The target is a YdhG-like domain-containing protein from Dysgonomonas.

Target sequence: MELRPIDSYFLQHNDHINVCLQFLRQHILNLDENISESWKYEMPFFVYKKQMCCYLWVHKKLNQPYIGIVEGALVNNPALIQEGRARMKILLINPYEDLPMETINDILQQMLAIYKK

Starting binder sequence: NRPSPEAVATFRRLVDRIAELREAGDLAGAQRVYDEKNRFVAQQIDIMQDQLAEAVMPQIEAEN

Co-folded model of the target and the binder:
Amino acid sequence: MELRPIDSYFLQHNDHINVCLQFLRQHILNLDENISESWKYEMPFFVYKKQMCCYLWVHKKLNQPYIGIVEGALVNNPALIQEGRARMKILLINPYEDLPMETINDILQQMLAIYKK
Amino acid sequence: NRPSPEAVATFRRLVDRIAELREAGDLAGAQRVYDEKNRFVAQQIDIMQDQLAEAVMPQIEAEN
Repeated sequence: MELRPIDSYFLQHNDHINVCLQFLRQHILNLDENISESWKYEMPFFVYKKQMCCYLWVHKKLNQPYIGIVEGALVNNPALIQEGRARMKILLINPYEDLPMETINDILQQMLAIYKK
Repeated sequence: NRPSPEAVATFRRLVDRIAELREAGDLAGAQRVYDEKNRFVAQQIDIMQDQLAEAVMPQIEAEN
């Protein structure tokens, strides 16, 4: 029985980060029936039909999970940061607190609208 | 800080090789290259893996 790399990724962090990432994974998959997950660049990406729209990762220095938005320049929310990325932006999430679902959903709905047009 | 062209080329080679070895069923080989990828990324000052992925990513991932 082979464990897919994407499944391994969601098991390899500490418990709080794993739980947060697994929730976000399922939440993103549930946004639309056309969203699927894909292991690309050794990272967990989410694809709307055939277009990569977002990903999940862990900030190396901050040790926080985050949602990365591929078309970050097209999504408008003050919680998004860019750092050294050319167009992608990220939402850092504190895995030890209640998730900021209003912010998460605002960002994800703006993101999804890009691909549904 | 944007990744150098050399760093982008190295990252592309490593992730393509990992995928190639997994498809071939060489899981031990894939793990060795995965470990090499992690060492390479760790050497990149102020550059994270998603920045490398962004630079490697074509405008469309519609190939399958």

All structures and binding effects described here are computational predictions, not measurements.

The variant carrying M48L, E54G and N64F, modelled with the target, is seemingly a far weaker binder, and no reliable pose emerges. In the starting binder, M48 rests on target H59, N64 makes no lasting contact, and E54 hydrogen-bonds to the backbone of the target's A86–M88 loop. Glycine removes that side chain and tends to destabilize helices, so E54G is a plausible cause, though not an isolated one.

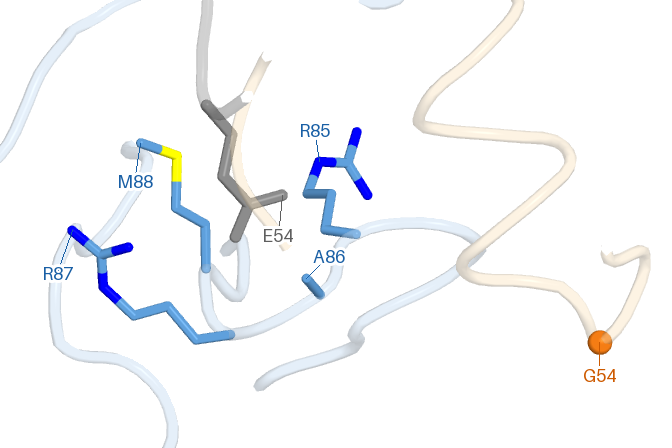
E54G, overlaid on the earlier pose near target R85–M88, with the old side chain gray, the new orange and target residues blue. Dashes in these pictures mark polar contacts in a single prediction; the text counts only contacts that most of the models share.

Within the binder, Q49S is predicted to decrease affinity sharply, again leaving the pose uncertain. Q49, on the third helix, lies against target M43 and W57 and hydrogen-bonds to the backbone of target Y41. Serine is probably too short to fill this space.

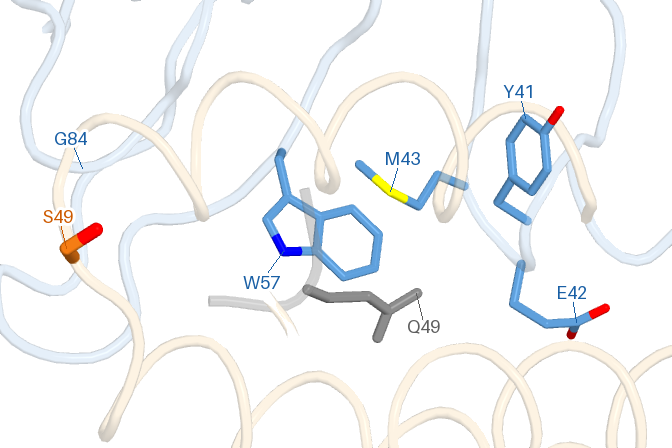
Q49S, overlaid on the earlier pose near target Y41, M43 and W57.

Looking at Y34H, the computed binding verdict is neutral. On the second helix, tyrosine only grazes target Q12 and E42, and histidine only grazes E42, so little is at stake.

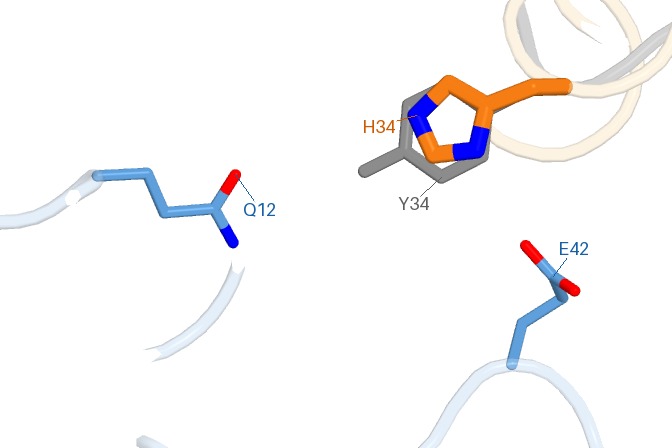
Y34H beside target Q12 and E42.

The M48E variant is, in the model, seemingly a far stronger binder. Glutamate keeps this loop position's contact with target H59, adds contact with K60, and hydrogen-bonds to the K60 backbone and to Y66. A carboxylate likely suits these donors, beside a lysine-bearing loop, better than methionine does. The backbone of binder Q44 also bonds to target K60, while binder Q51 loses its bond to target G84. This becomes the working design.

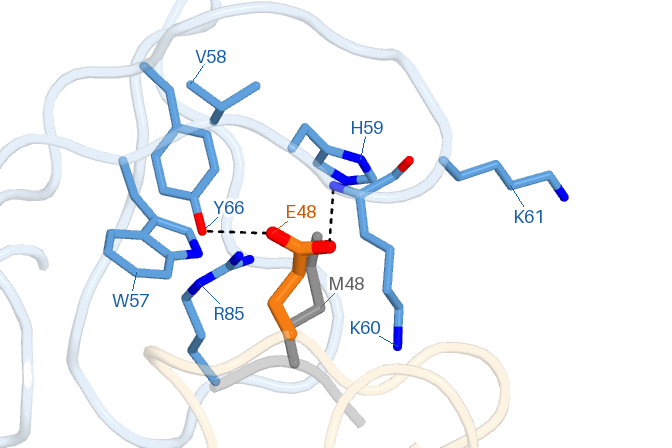
M48E beside target H59, K60, K61 and Y66.

Together, I18Y, D50S and E54D leave predicted affinity about unchanged and are not kept. Binder Y18 touches target E42 as isoleucine did. S50 gives up aspartate's salt bridge to target R85 and its bond to Y55, but hydrogen-bonds to R85 and Y66. D54 preserves the bonds to the target's A86–M88 backbone, suggesting that either acid can serve there.

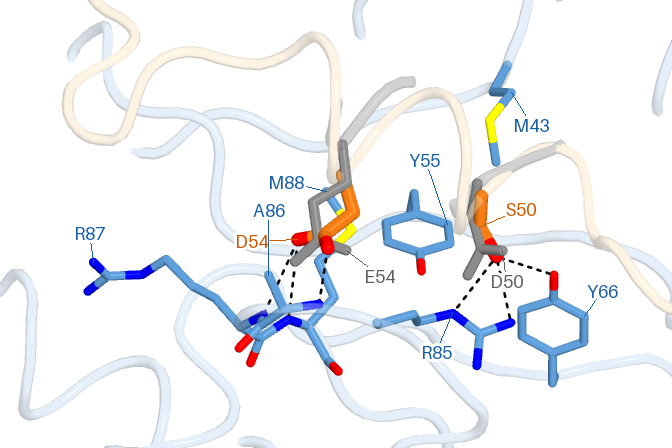
D50S and E54D among target Y55, Y66 and R85–M88.

For I45P, P58A and I60E, the predicted verdict is favorable. Binder position 45 makes no steady contact before or after, and A58 loses proline's faint touch on target Y41. Whereas I60 only brushed the target, E60 lies against Y41 and hydrogen-bonds to it. That bond may explain the gain, but so may moving proline out of a helix and placing one in a loop. All three swaps enter the working design.

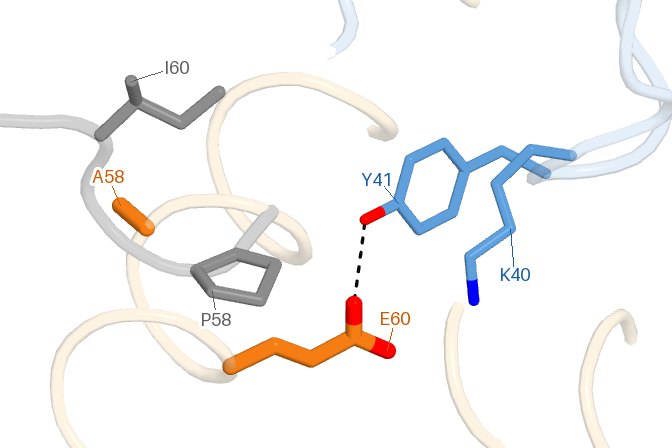
I60E and P58A near target K40 and Y41, with the old binder overlaid on the new pose.

The design with F11L, A53G and E54L is seemingly a weaker binder when modelled. Binder L11 loses phenylalanine's contact with target Y41, and G53 scarcely reaches that ring. L54 finds hydrophobic partners in target F45, V70 and M88 but cannot hydrogen-bond to the loop backbone. The new packing apparently fails to offset the combined losses.

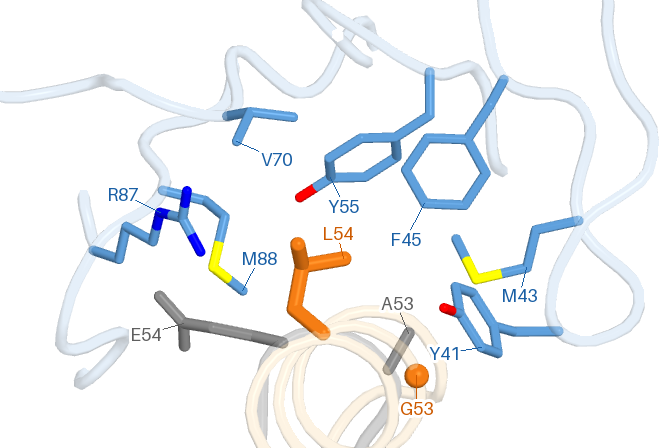
E54L and A53G among target Y41, F45, V70 and M88.

L27K is not expected to alter affinity appreciably. On the binder's second helix, lysine turns a glancing contact with target E2 into a salt bridge. A pair so near the target's terminus may be too mobile to add much, and the working design keeps leucine.

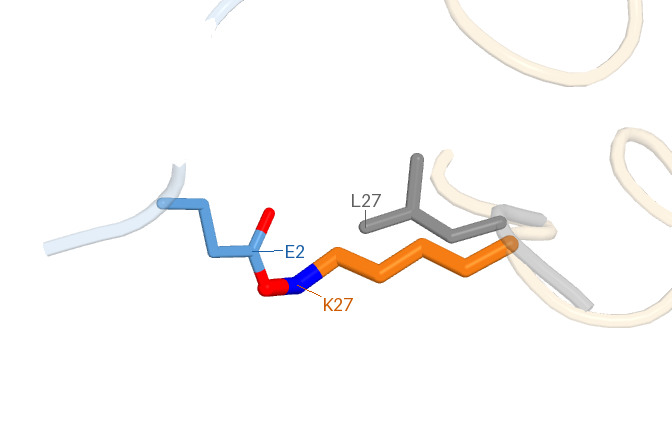
L27K beside target E2.

With V15L, Q51D and A53L, the computed verdict is unfavorable. Binder L15 retains contact with target Y41 and E42, while D51 largely withdraws from target G84 and R85. L53 extends beyond Y41 to target M43, F45 and M88, yet binder F11 leaves Y41 and binder E48 exchanges its bond to target Y66 for others. The added bulk may displace its neighbors.

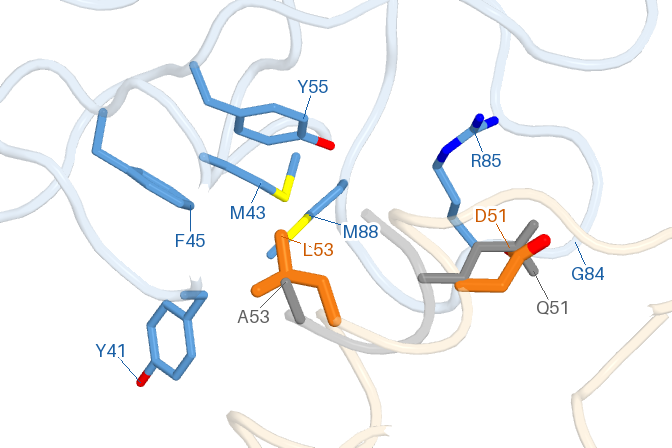
A53L and Q51D near target Y41, M43, F45, G84 and R85.

Modelled on the target, the variant with L27E, Q49E and E60D appears to be a weaker binder. Binder E27 brings like charge close to target E2. E49 keeps contact with target W57 but loses M43 and the bond to the Y41 backbone, plausibly because a carboxylate cannot donate a hydrogen bond as an amide can. D60 still bonds to Y41 but no longer lies against it. Any of these could contribute.

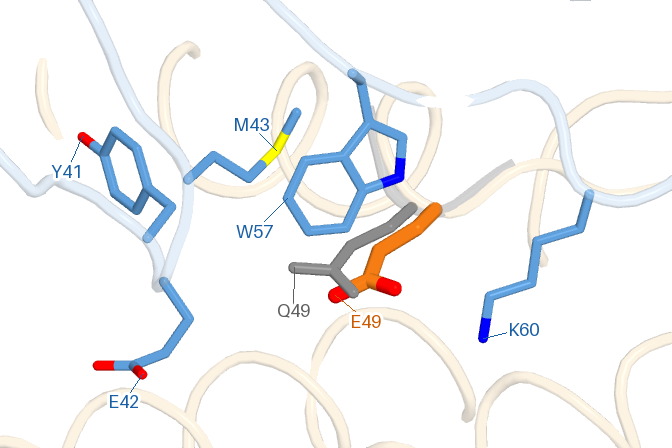
Q49E beside target Y41, M43 and W57.

Combining I18A, R22W and Q49M has little effect on predicted affinity, and the working design stands. Binder A18 still touches target E42. W22 forfeits arginine's salt bridge to E42 but lies against target R4 and P5. M49 retains target M43 and W57 without the backbone bond, which suggests, given the result with serine, that filling this space matters more than the bond.

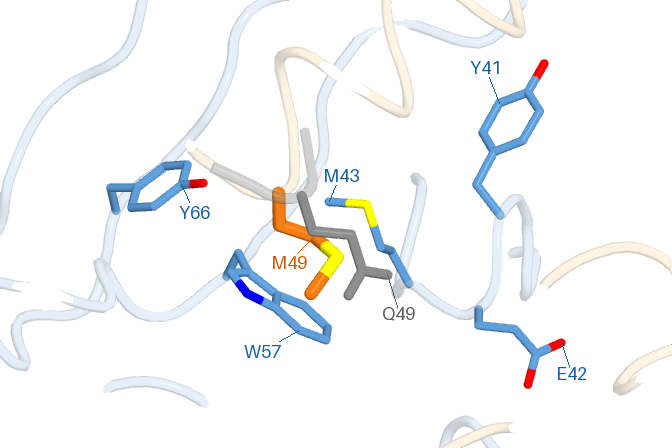
Q49M beside target Y41, M43 and W57.

For R2H, the modelled verdict is neutral. Near the binder's N-terminus, arginine rests on target A86, whereas histidine merely skims G84. The contact seems dispensable, though arginine stays.

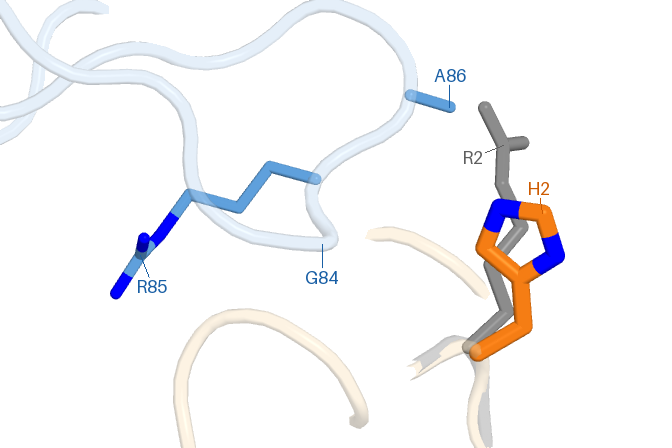
R2H near target G84, R85 and A86.

The Y34H variant, now modelled from the current working design, seems no different as a binder. Histidine replaces tyrosine's faint contacts with a hydrogen bond to target E42, but this brings no evident benefit and is not carried forward.

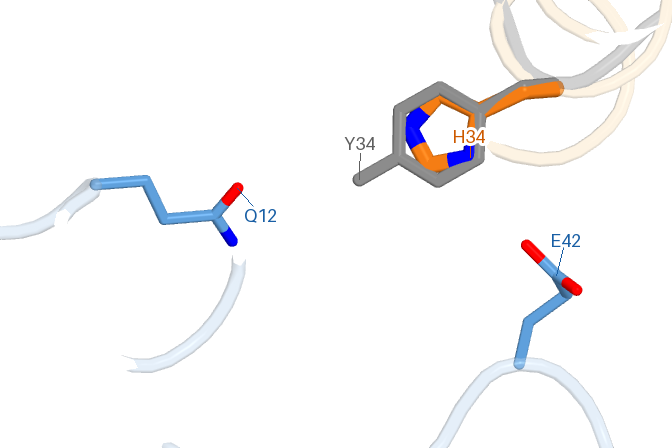
Y34H with target Q12 and E42.

Within the binder, F11D, R22S and E61A are together predicted to decrease affinity greatly. All three positions lose their partners: F11 its contact with target Y41, R22 its contact with target P5 and salt bridge to E42, and E61 its salt bridge to target R87. The losses may accumulate, and an acid at position 11 probably suits the tyrosine ring poorly.

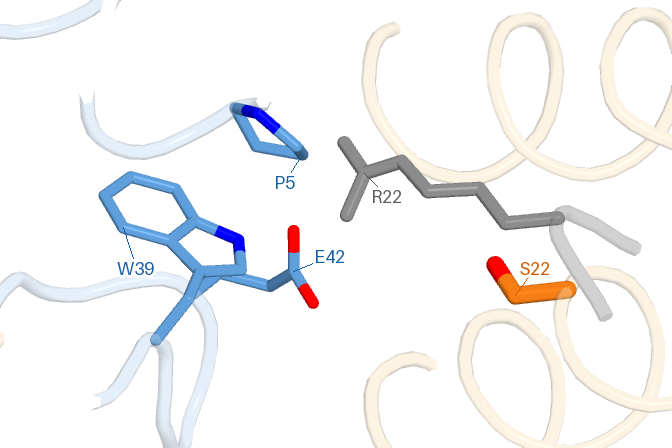
R22S near target P5, W39 and E42.

Looking at Q51I, E54R and M57V, the computed verdict is strongly unfavorable, and the binder adopts another pose. Binder I51 leaves target G84 and R85, while V57 keeps target Y41 and F45 and gains M43 but loses M52 and M88. R54 abandons the target's R85–M88 loop for Y41. Arginine cannot accept the backbone hydrogen bonds and may be repelled by the loop's own arginines, though its share of the loss is unknown.

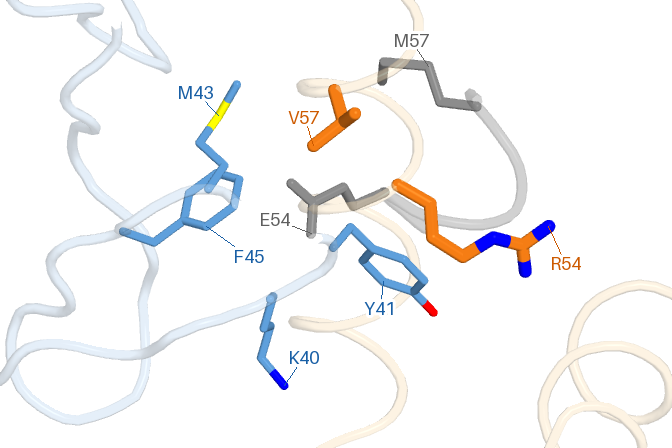
M57V and E54R near target Y41, M43 and F45, with the old binder overlaid on the new pose.

In the modelled complex, the A42M variant is seemingly neither stronger nor weaker. Methionine on the binder's second helix settles against target K60, which alanine hardly reaches. Contact with a flexible lysine may be worth little, and alanine is retained.

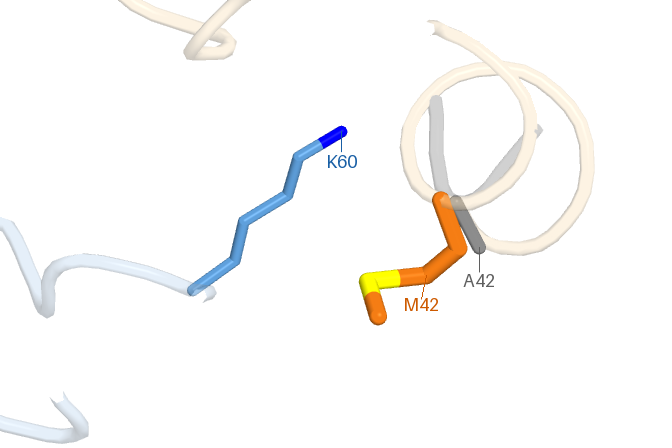
A42M beside target K60.

The swaps R22D, E60Y and E61K are expected to lower affinity. Binder D22 loses target P5 and E42, Y60 only grazes target Y41 where glutamate bonded to it, and K61 loses the salt bridge to target R87. Both charge reversals replace attraction with possible repulsion, but their effects cannot be separated from that of E60Y.

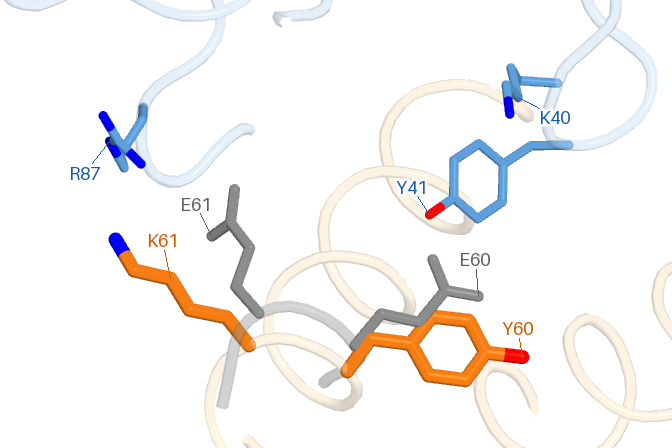
E60Y and E61K near target K40, Y41 and R87.

For E48D, the predicted verdict is neutral. Aspartate loses contact with target H59 but keeps the hydrogen bonds to the target's K60 backbone and Y66. The carboxylate thus appears to matter more than chain length, and the working design keeps glutamate.

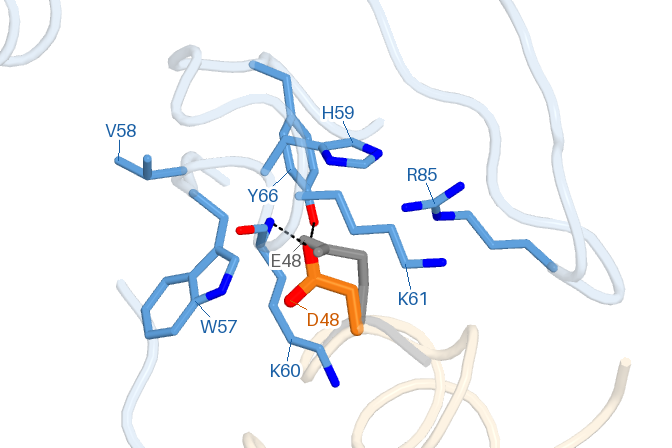
E48D beside target H59, K60 and Y66.

The best design overall carries I45P, M48E, P58A and I60E, and is predicted, with a confidently modelled interface, to bind far more strongly than the starting one.

Final binder sequence: NRPSPEAVATFRRLVDRIAELREAGDLAGAQRVYDEKNRFVAQQPDIEQDQLAEAVMAQEEAEN

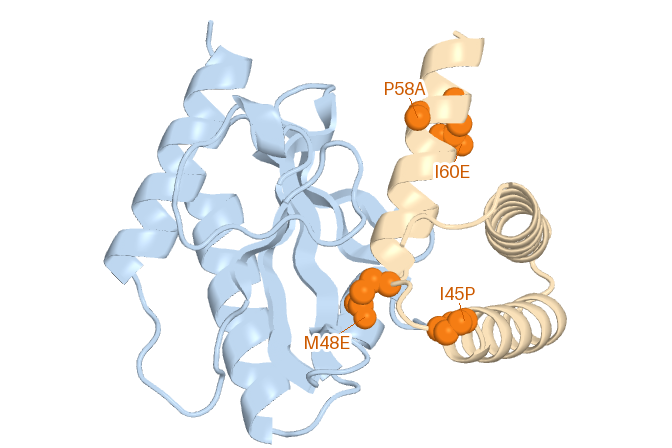
The final complex, with the target pale blue, the binder pale orange and side chains that differ from the start as orange spheres.

The predictions favor a binder that engages this target mainly through its third helix and the preceding loop. The clearest preferences are for an acid at binder position 48, bonding to the target's K60 backbone and Y66, and for a long, uncharged side chain at 49, glutamine or perhaps methionine, against target M43 and W57. Evidence from combined swaps also favors an acid at binder position 54 for the target's A86–M88 backbone, and a small polar residue at 50 for target Y66 and R85. It more tentatively supports binder F11, A53, M57 and E60 around target Y41, binder Q51 against target G84 and R85, binder E61 opposite target R87, and a large side chain at 22 against target P5.

The predictions disfavor serine at binder position 49 and, less certainly, loss of the acid at 54, removal of packing around target Y41, and like charges facing target E2, E42 or R87. Extra peripheral contacts from binder positions 27, 34 and 42 bring no clear predicted gain.